# Reading a nanobody interface, one mutation at a time

Target (PTS EIIB type-2 domain-containing protein, Bacillota): MKIACVCAMGLGSSLILRMTVETALKQLHMKDVEVEVVDTSTARGSQADIIVSSHSFCEQLSDMGVAMIEVVNYTDANYIKEQLQKILFAQ
Starting binder (a nanobody, 117 residues): QVQLQESGGGLVQAGGSLRLSCAASGSTSRIKVMGWYRQAPGKQRELVAVIVSGATRYADSVKGRFTISRDNAKNTVYLQMDSLRPEDTAVYYCNALIITRHSEDYWGQGTQVTVSS

Folding the sequences together gives this model.
């Protein structure tokens, strides 16, 4: 499974978002999940199963048909965990 | 297109065990979530177990008795059912999910499990 964190290629917010996603994955006891920080062009070629990003980037990528987690607070690991549970376990 | 084939159902006495298998074929590279559901006569279909990336979730009624596992090389998911009870009697359905913005599900035809007292 691959999760793409789509960010502007800045150091601070990219690192924070990746760490937050990895924290949520640890809380879910998920293994063998690849987490990448990418820009929009790399995201389109990445075969990501889930995109985690801001509203504007999720909107730009909406034509991909990929499941998305739209984030306002990049430090909110509990929110990301809840969204992952909805996508993955709420069948 | 994905096709799912369940096997391993049958008649078993209470306290016994069965192992269900579900083989996925076709365009399987996009299947990320697999699981088992069951439907008893006159009841709604319910989740039994689901697995994704090694993480598992079970219905409360089966925790500690049932174990879901997956062989990615064979595109096959298993349900080990131990300490079976008459209330586990149902048709068991395999499910596969492709994770998309609109969610795409595939279902098997089901396999009957009957637990006699």

EIIB domains belong to the bacterial phosphotransferase system, which passes phosphate along to incoming sugars. The face of the target considered here combines its first residue, M1, the turn H29 to V33, the D49–I50 edge, the loop G65 to A67, and the C-terminal stretch K86 to Q91. Much of it is hydrophobic, with charges at K31, D32, D49 and K86.

Both the structures and every effect on binding described below come from a structure prediction model, not from a laboratory experiment, so whether any of these designs truly binds is unknown. Numbering simply counts along each chain and follows no antibody scheme. Each variant is compared with the parent, the best design so far. The first parent is the starting binder, whose placement on the target the model cannot settle, so its contacts cannot be read.

## I99→F + T100→I

Both mutations sit in CDR3, the longest loop of the binder. I99 becomes a larger aromatic, and T100 trades a hydroxyl for a hydrocarbon side chain. The variant underperforms in silico, and the parent stays. No dependable placement emerges, so the contacts offer no explanation.

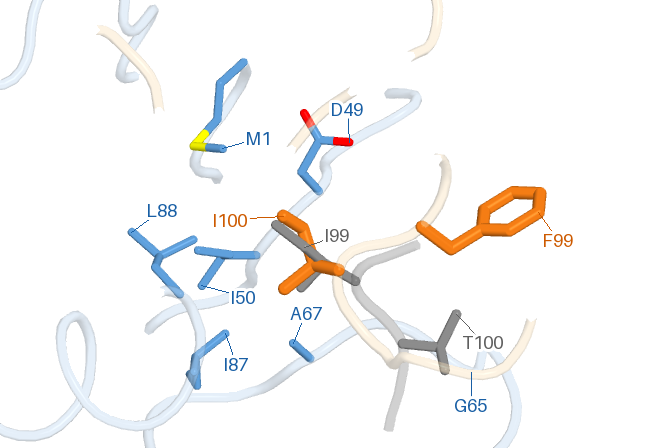
Close-up of I99→F and T100→I near target residues M1, D49, I87 and L88, with old side chains in gray, new ones in orange and the target in blue. Throughout, dashed lines are the polar contacts of just the one model drawn; a bond that most other predictions lack is treated as absent in the text.

## V52→I + S53→D

Attention moves to CDR2. V52→I adds a little hydrophobic bulk, while S53→D replaces a small polar group with a negative charge. The pair is predicted to be deleterious and is not carried forward. The model still has no settled pose, so the cause stays open, as does each mutation's share.

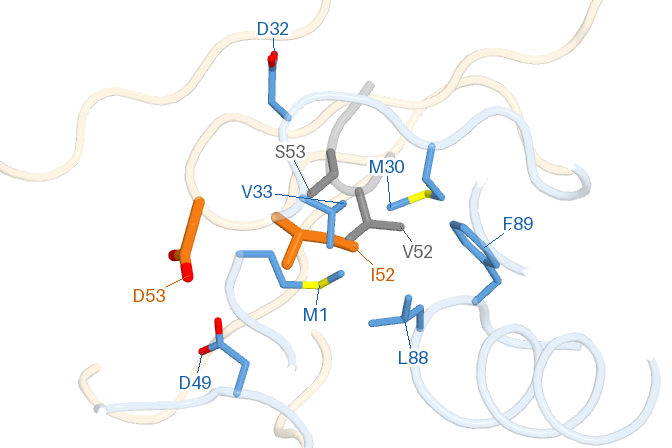
Close-up of V52→I and S53→D near target residues M1, M30, D32, D49 and F89.

## V33→I + R101→N

V33, in CDR1, gains one carbon; R101, in CDR3, loses its positive charge and much of its length. The modelled interaction gets weaker, and the parent is retained. Without a reliable pose, neither mutation can be singled out.

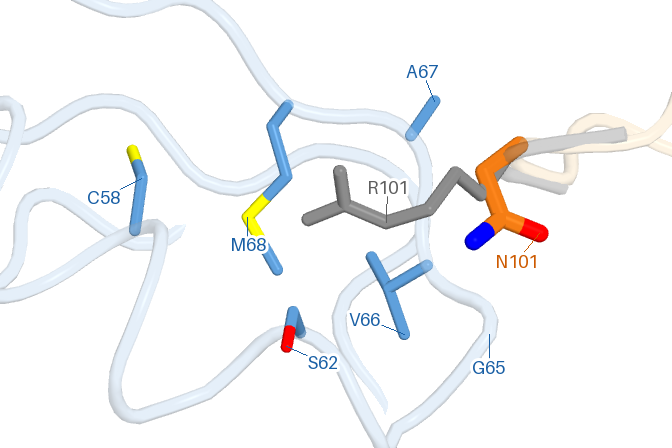
Close-up of R101→N near target residues C58, S62, G65, V66 and M68.

## V33→D

Here V33 changes alone, from a hydrophobic side chain to a negatively charged one. By the model, this variant is less likely to bind than the parent, which remains in place. The interface is still unresolved; a plausible inference is that a charge suits this position less well than a hydrophobic group.

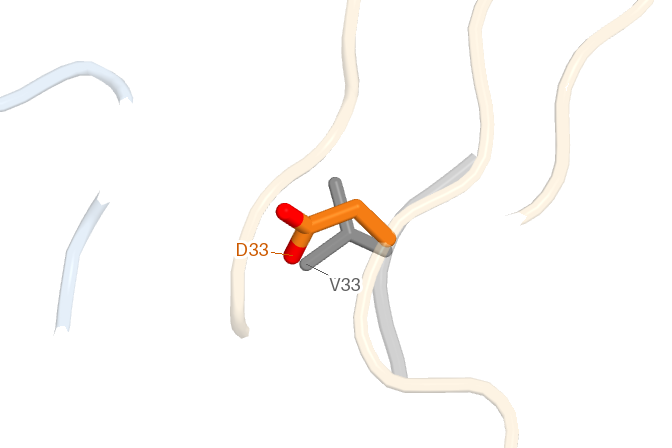
Close-up of V33→D with the old binder laid onto the new pose, where no target residue is close enough to be drawn.

## L97→W + I99→F

Two CDR3 residues both become large aromatics. The double variant is predicted to be deleterious, so the parent is unchanged. Again there are no trustworthy contacts, old or new, to say whether W97, F99 or the combination is responsible.

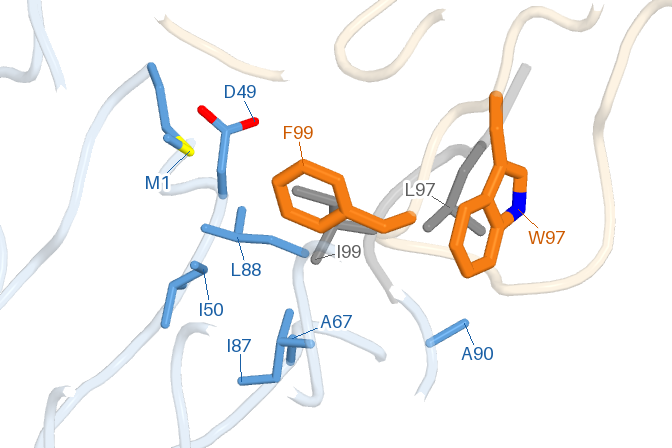
Close-up of L97→W and I99→F near target residues M1, I50, I87, L88 and A90.

## R57→Y + R101→M

R57 in CDR2 and R101 in CDR3 both give up a positive charge, one for an aromatic ring and the other for a flexible hydrophobic chain. The change is predicted to be neutral: the variant ranks about level with the parent and does not replace it. The pose remains unsettled, so opposing effects could be hidden in the tie.

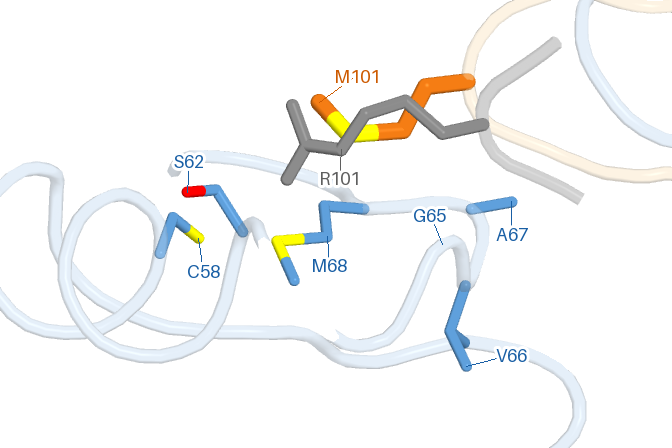
Close-up of R101→M near target residues C58, S62, G65, V66 and M68.

## L97→M

L97 changes alone, to another hydrophobic residue with a longer, unbranched side chain. This variant outperforms the parent in silico and becomes the new parent. The model now gives readable contacts, with M97 lightly touching the target's I87 and L88. Methionine's flexibility may help it settle against these hydrophobic residues, though such slight contact is thin evidence.

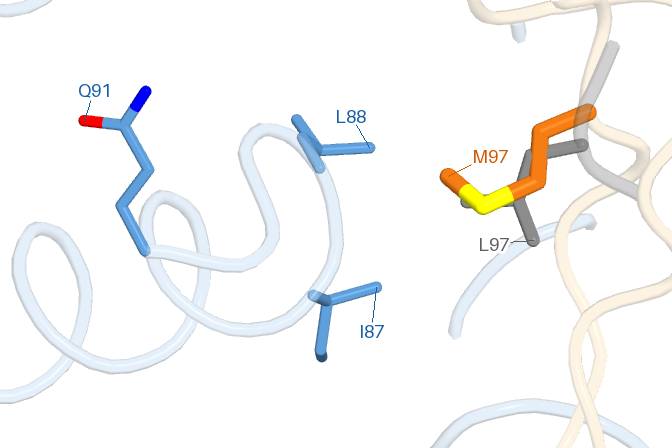
Close-up of L97→M near target residues I87, L88 and Q91.

## M97→R + R101→K

M97 makes only that light contact with I87 and L88. R101 does more: it packs against S62, G65 and M68, its backbone hydrogen-bonds to the backbone of G65, and its side chain hydrogen-bonds to the backbone of V66. The mutations make position 97 charged and keep position 101 positive but slimmer.

The modelled interaction gets stronger, and the double variant is the new parent. R97 now also grazes A90, while K101 keeps the backbone bond and packing at G65 but loses the other contacts. Elsewhere, V33 meets L88, S53 meets M30 and I99 meets I87. The gain may reflect this broader contact, but it cannot be divided between the two mutations.

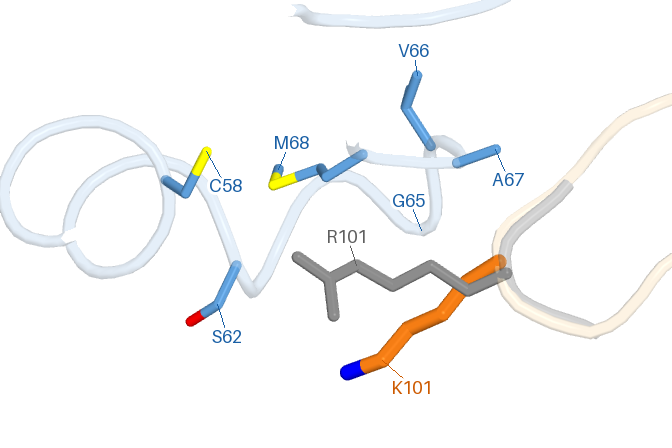
Close-up of R101→K near target residues C58, S62, G65, V66 and M68.

## K32→R + T56→Y

K32, in CDR1, forms a salt bridge with the target's D49 and packs on M1 and D49. T56, in CDR2, just reaches F89. The first mutation preserves the charge; the second introduces an aromatic ring.

This variant is predicted to be beneficial and becomes the parent. R32 repeats the contacts of K32, and Y56 still only brushes F89. R97 gains a side-chain hydrogen bond to the backbone of L88, while I99 loses its packing on I87. The direct contacts hardly change, so they do not show which mutation helps.

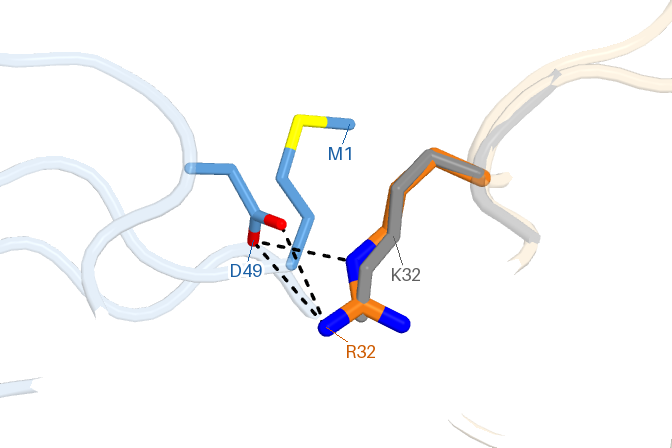
Close-up of K32→R near target residues M1 and D49.

## K101→F

K101 packs on G65 and joins it through a backbone-to-backbone hydrogen bond. Phenylalanine removes the positive charge and adds an aromatic ring. The variant underperforms the parent in silico and is set aside. F101 keeps both listed contacts, so they do not explain the loss; the missing charge is one possible factor.

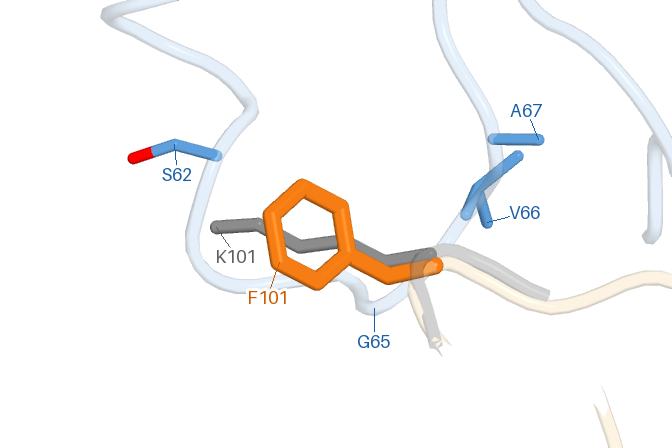
Close-up of K101→F near target residues S62, G65, V66 and A67.

## R97→L + T100→R

The side chain of R97 hydrogen-bonds to the backbone of I87, L88 and A90, while T100 lightly touches G65, V66 and A67. This pair removes a positive charge at 97 and introduces one at 100.

By the model, the variant is far less likely to bind, and the parent stands. L97 retains only a faint contact with I87, R100 touches the same three residues as T100, and A55 newly packs on M30. Leucine's side chain cannot hydrogen-bond, which probably contributes, but R100 may also do harm.

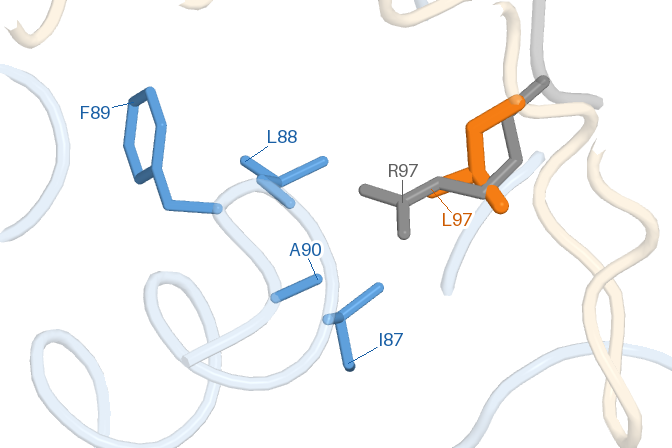
Close-up of R97→L near target residues I87, L88, F89 and A90.

## R32→N + S53→Y

R32 holds its salt bridge to D49 and packs on M1 and D49. S53 connects to K31 backbone to backbone. Asparagine is shorter and uncharged; tyrosine is much larger than serine.

The modelled interaction gets much weaker, so the parent is kept. N32 only skims D49, while Y53 packs on M1 and M30. Y37 gains packing and a side-chain hydrogen bond at A90, but R97 exchanges its bonds to the backbone of L88 and A90 for one to F89. Loss of the salt bridge is a likely contributor, although Y53 is not cleared of blame.

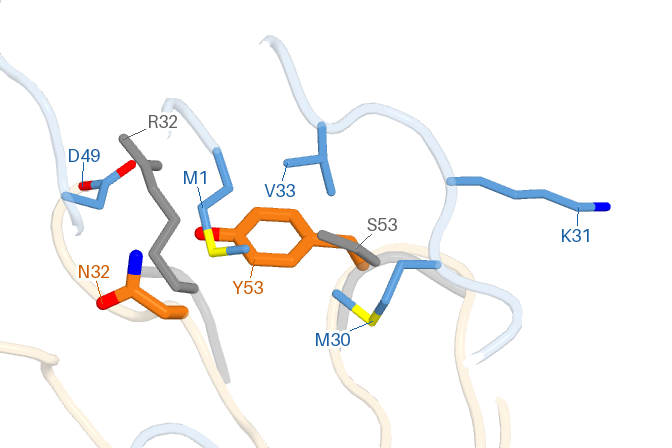
Close-up of R32→N and S53→Y near target residues M1, M30, K31, V33 and D49.

## R32→F

Position 32 now changes alone. The same salt bridge and packing are at stake, and phenylalanine offers size without charge. The variant is predicted to be strongly deleterious and is not adopted.

F32 still packs on M1 and D49. The binder's R30 forms a salt bridge with D49 instead, I99 packs on I87, and K101's side chain hydrogen-bonds to the backbone of S62, while R97 loses its bond to L88. The likely reason is that an uncharged ring is a poor partner for the acidic D49, and the new contacts do not make up for it.

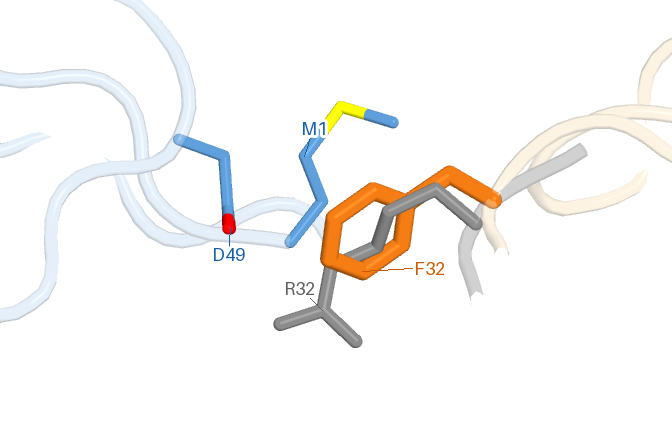
Close-up of R32→F near target residues M1 and D49.

## T100→L

T100 makes light contact with G65, V66 and A67. Leucine is larger and fully hydrophobic. This variant outperforms the parent in silico and takes its place.

L100 touches the same three residues just as lightly, but the whole binder shifts. Y37 gains packing and a side-chain hydrogen bond at A90, V52 moves its packing from L88 to M1, and R32 gives up its packing on M1 and D49. A hydrophobic side chain plausibly suits V66 and A67 better, though the shift makes the cause hard to pin down.

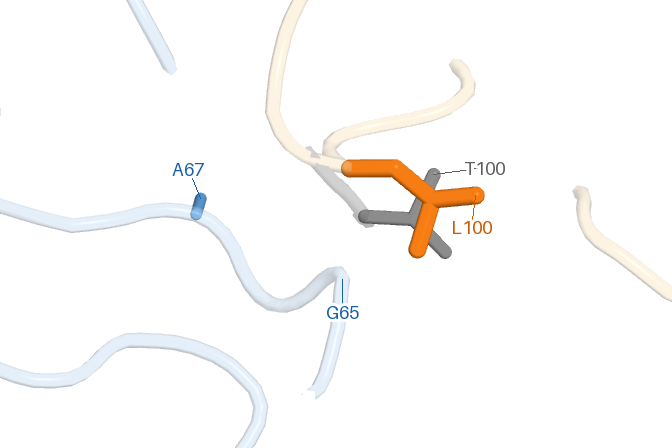
Close-up of T100→L near target residues G65 and A67.

## V52→L + R97→V

V52 packs on M1 and pairs with it backbone to backbone. The side chain of R97 hydrogen-bonds to the backbone of K86 and I87 and packs on F89. The mutations enlarge one hydrophobic residue and replace the arginine with a short, uncharged one.

The variant is predicted to be far worse, leaving the parent in place. The model no longer finds a dependable pose, so no new contacts can be read. Valine cannot replace arginine's side-chain hydrogen bonds, a probable factor, but L52 may share responsibility.

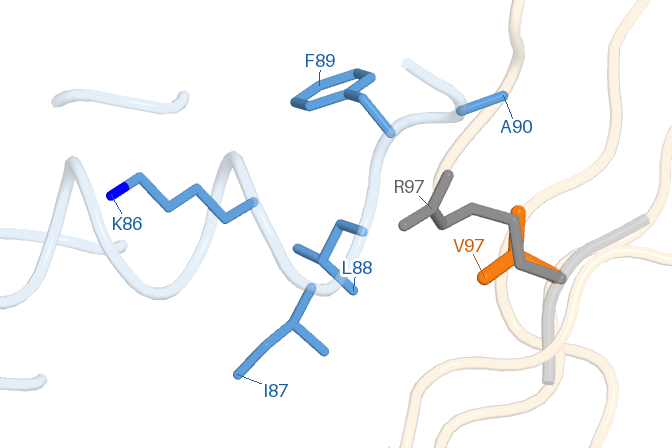
Close-up of R97→V near target residues K86, I87, L88, F89 and A90.

## Y56→T

This mutation restores the threonine of the starting binder. In the current pose, Y56 packs on K31 and D32 and hydrogen-bonds to K31 backbone to backbone. The variant is less likely to bind, by the model, and the parent keeps its tyrosine.

T56 has no steady contact with the target. A55 also loses its packing on V33, and R57 its packing on H29. Threonine is probably too small to replace the tyrosine's packing.

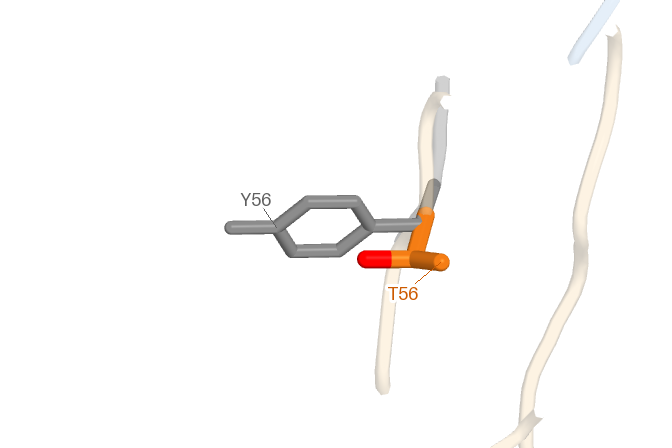
Close-up of Y56→T with the old binder laid onto the new pose, where no target residue is close enough to be drawn.

## D105→E

D105, late in CDR3, has only a glancing contact with A90. Glutamate keeps the negative charge on a slightly longer side chain. The result is predicted to be neutral, so the parent carries on. E105 touches A90 just as lightly, and K101 regains a backbone-to-backbone hydrogen bond with G65. Keeping the charge at a marginal contact plausibly changes little.

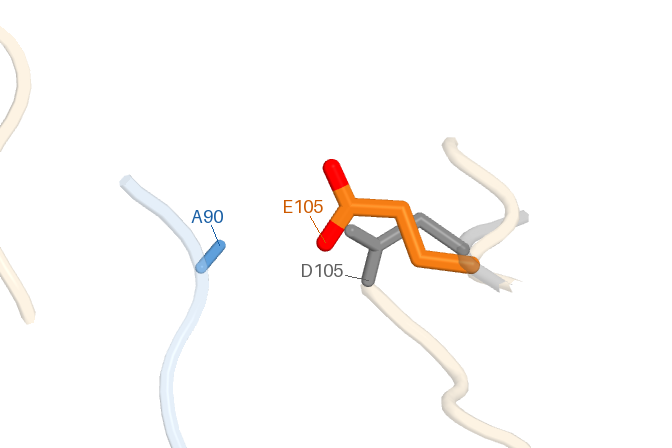
Close-up of D105→E near target residue A90.

## S103→E

S103, also in CDR3, lightly touches I87. Glutamate is longer and negatively charged. The model sees no clear difference from the parent, which is retained. E103 does pack on I87, and R97 gains a side-chain hydrogen bond to the backbone of F89, yet these additions bring no predicted benefit. The contacts alone do not say why.

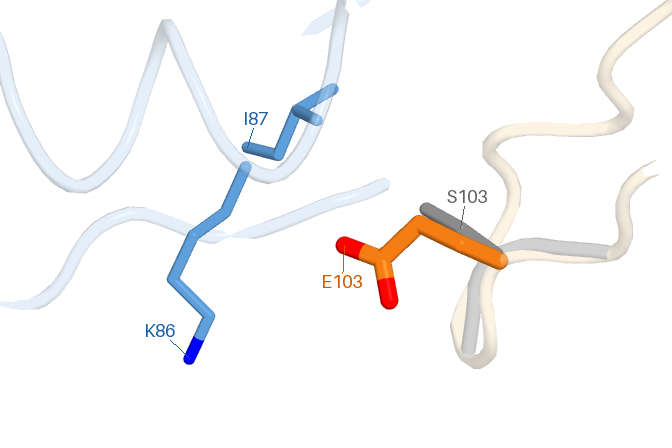
Close-up of S103→E near target residues K86 and I87.

## The best design

The best design is the T100→L variant. It differs from the starting binder by K32→R, T56→Y, L97→R, T100→L and R101→K, is predicted to be far better than that start, and has a confidently modelled interface.

Final binder: QVQLQESGGGLVQAGGSLRLSCAASGSTSRIRVMGWYRQAPGKQRELVAVIVSGAYRYADSVKGRFTISRDNAKNTVYLQMDSLRPEDTAVYYCNARIILKHSEDYWGQGTQVTVSS

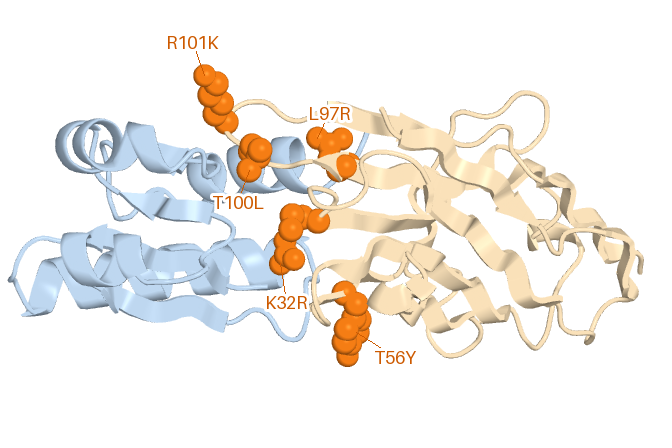
The whole final complex, with the target in pale blue, the binder in pale orange and the side chains that differ from the start as orange spheres.

## What this target wants from a binder

The predictions favor a positive charge facing D49. At position 32, phenylalanine alone is strongly unfavorable, and asparagine fails in a pair. Arginine arrives in a winning pair, but that does not prove it better than lysine.

Along the C-terminal stretch, they favor a long side chain at 97 that can hydrogen-bond to the target's backbone. In the final model, R97 does this at K86 and I87 and packs on F89. Leucine and valine both coincide with large losses there, though each comes with a second mutation. Y37, R45 and R57 also use side-chain hydrogen bonds to the target's backbone, at A90, Q91 and L28.

Near K31 and D32, a large aromatic at 56 is preferred: returning to threonine, alone, costs predicted binding. Near G65 to A67, leucine at 100 is favored over threonine, while arginine there appears only in a losing pair. Lysine at 101 is preferred to phenylalanine, for reasons the contacts leave unclear.

Valine at 52 and serine at 53 look worth keeping, since both support backbone pairing with M1, but their replacements were tested only in pairs. At 33, aspartate is disfavored. Positions 103 and 105 appear tolerant of glutamate. Above all, the predictions advise against giving up the charge opposite D49, and they caution against exchanging the arginine at 97 for a plain hydrocarbon side chain.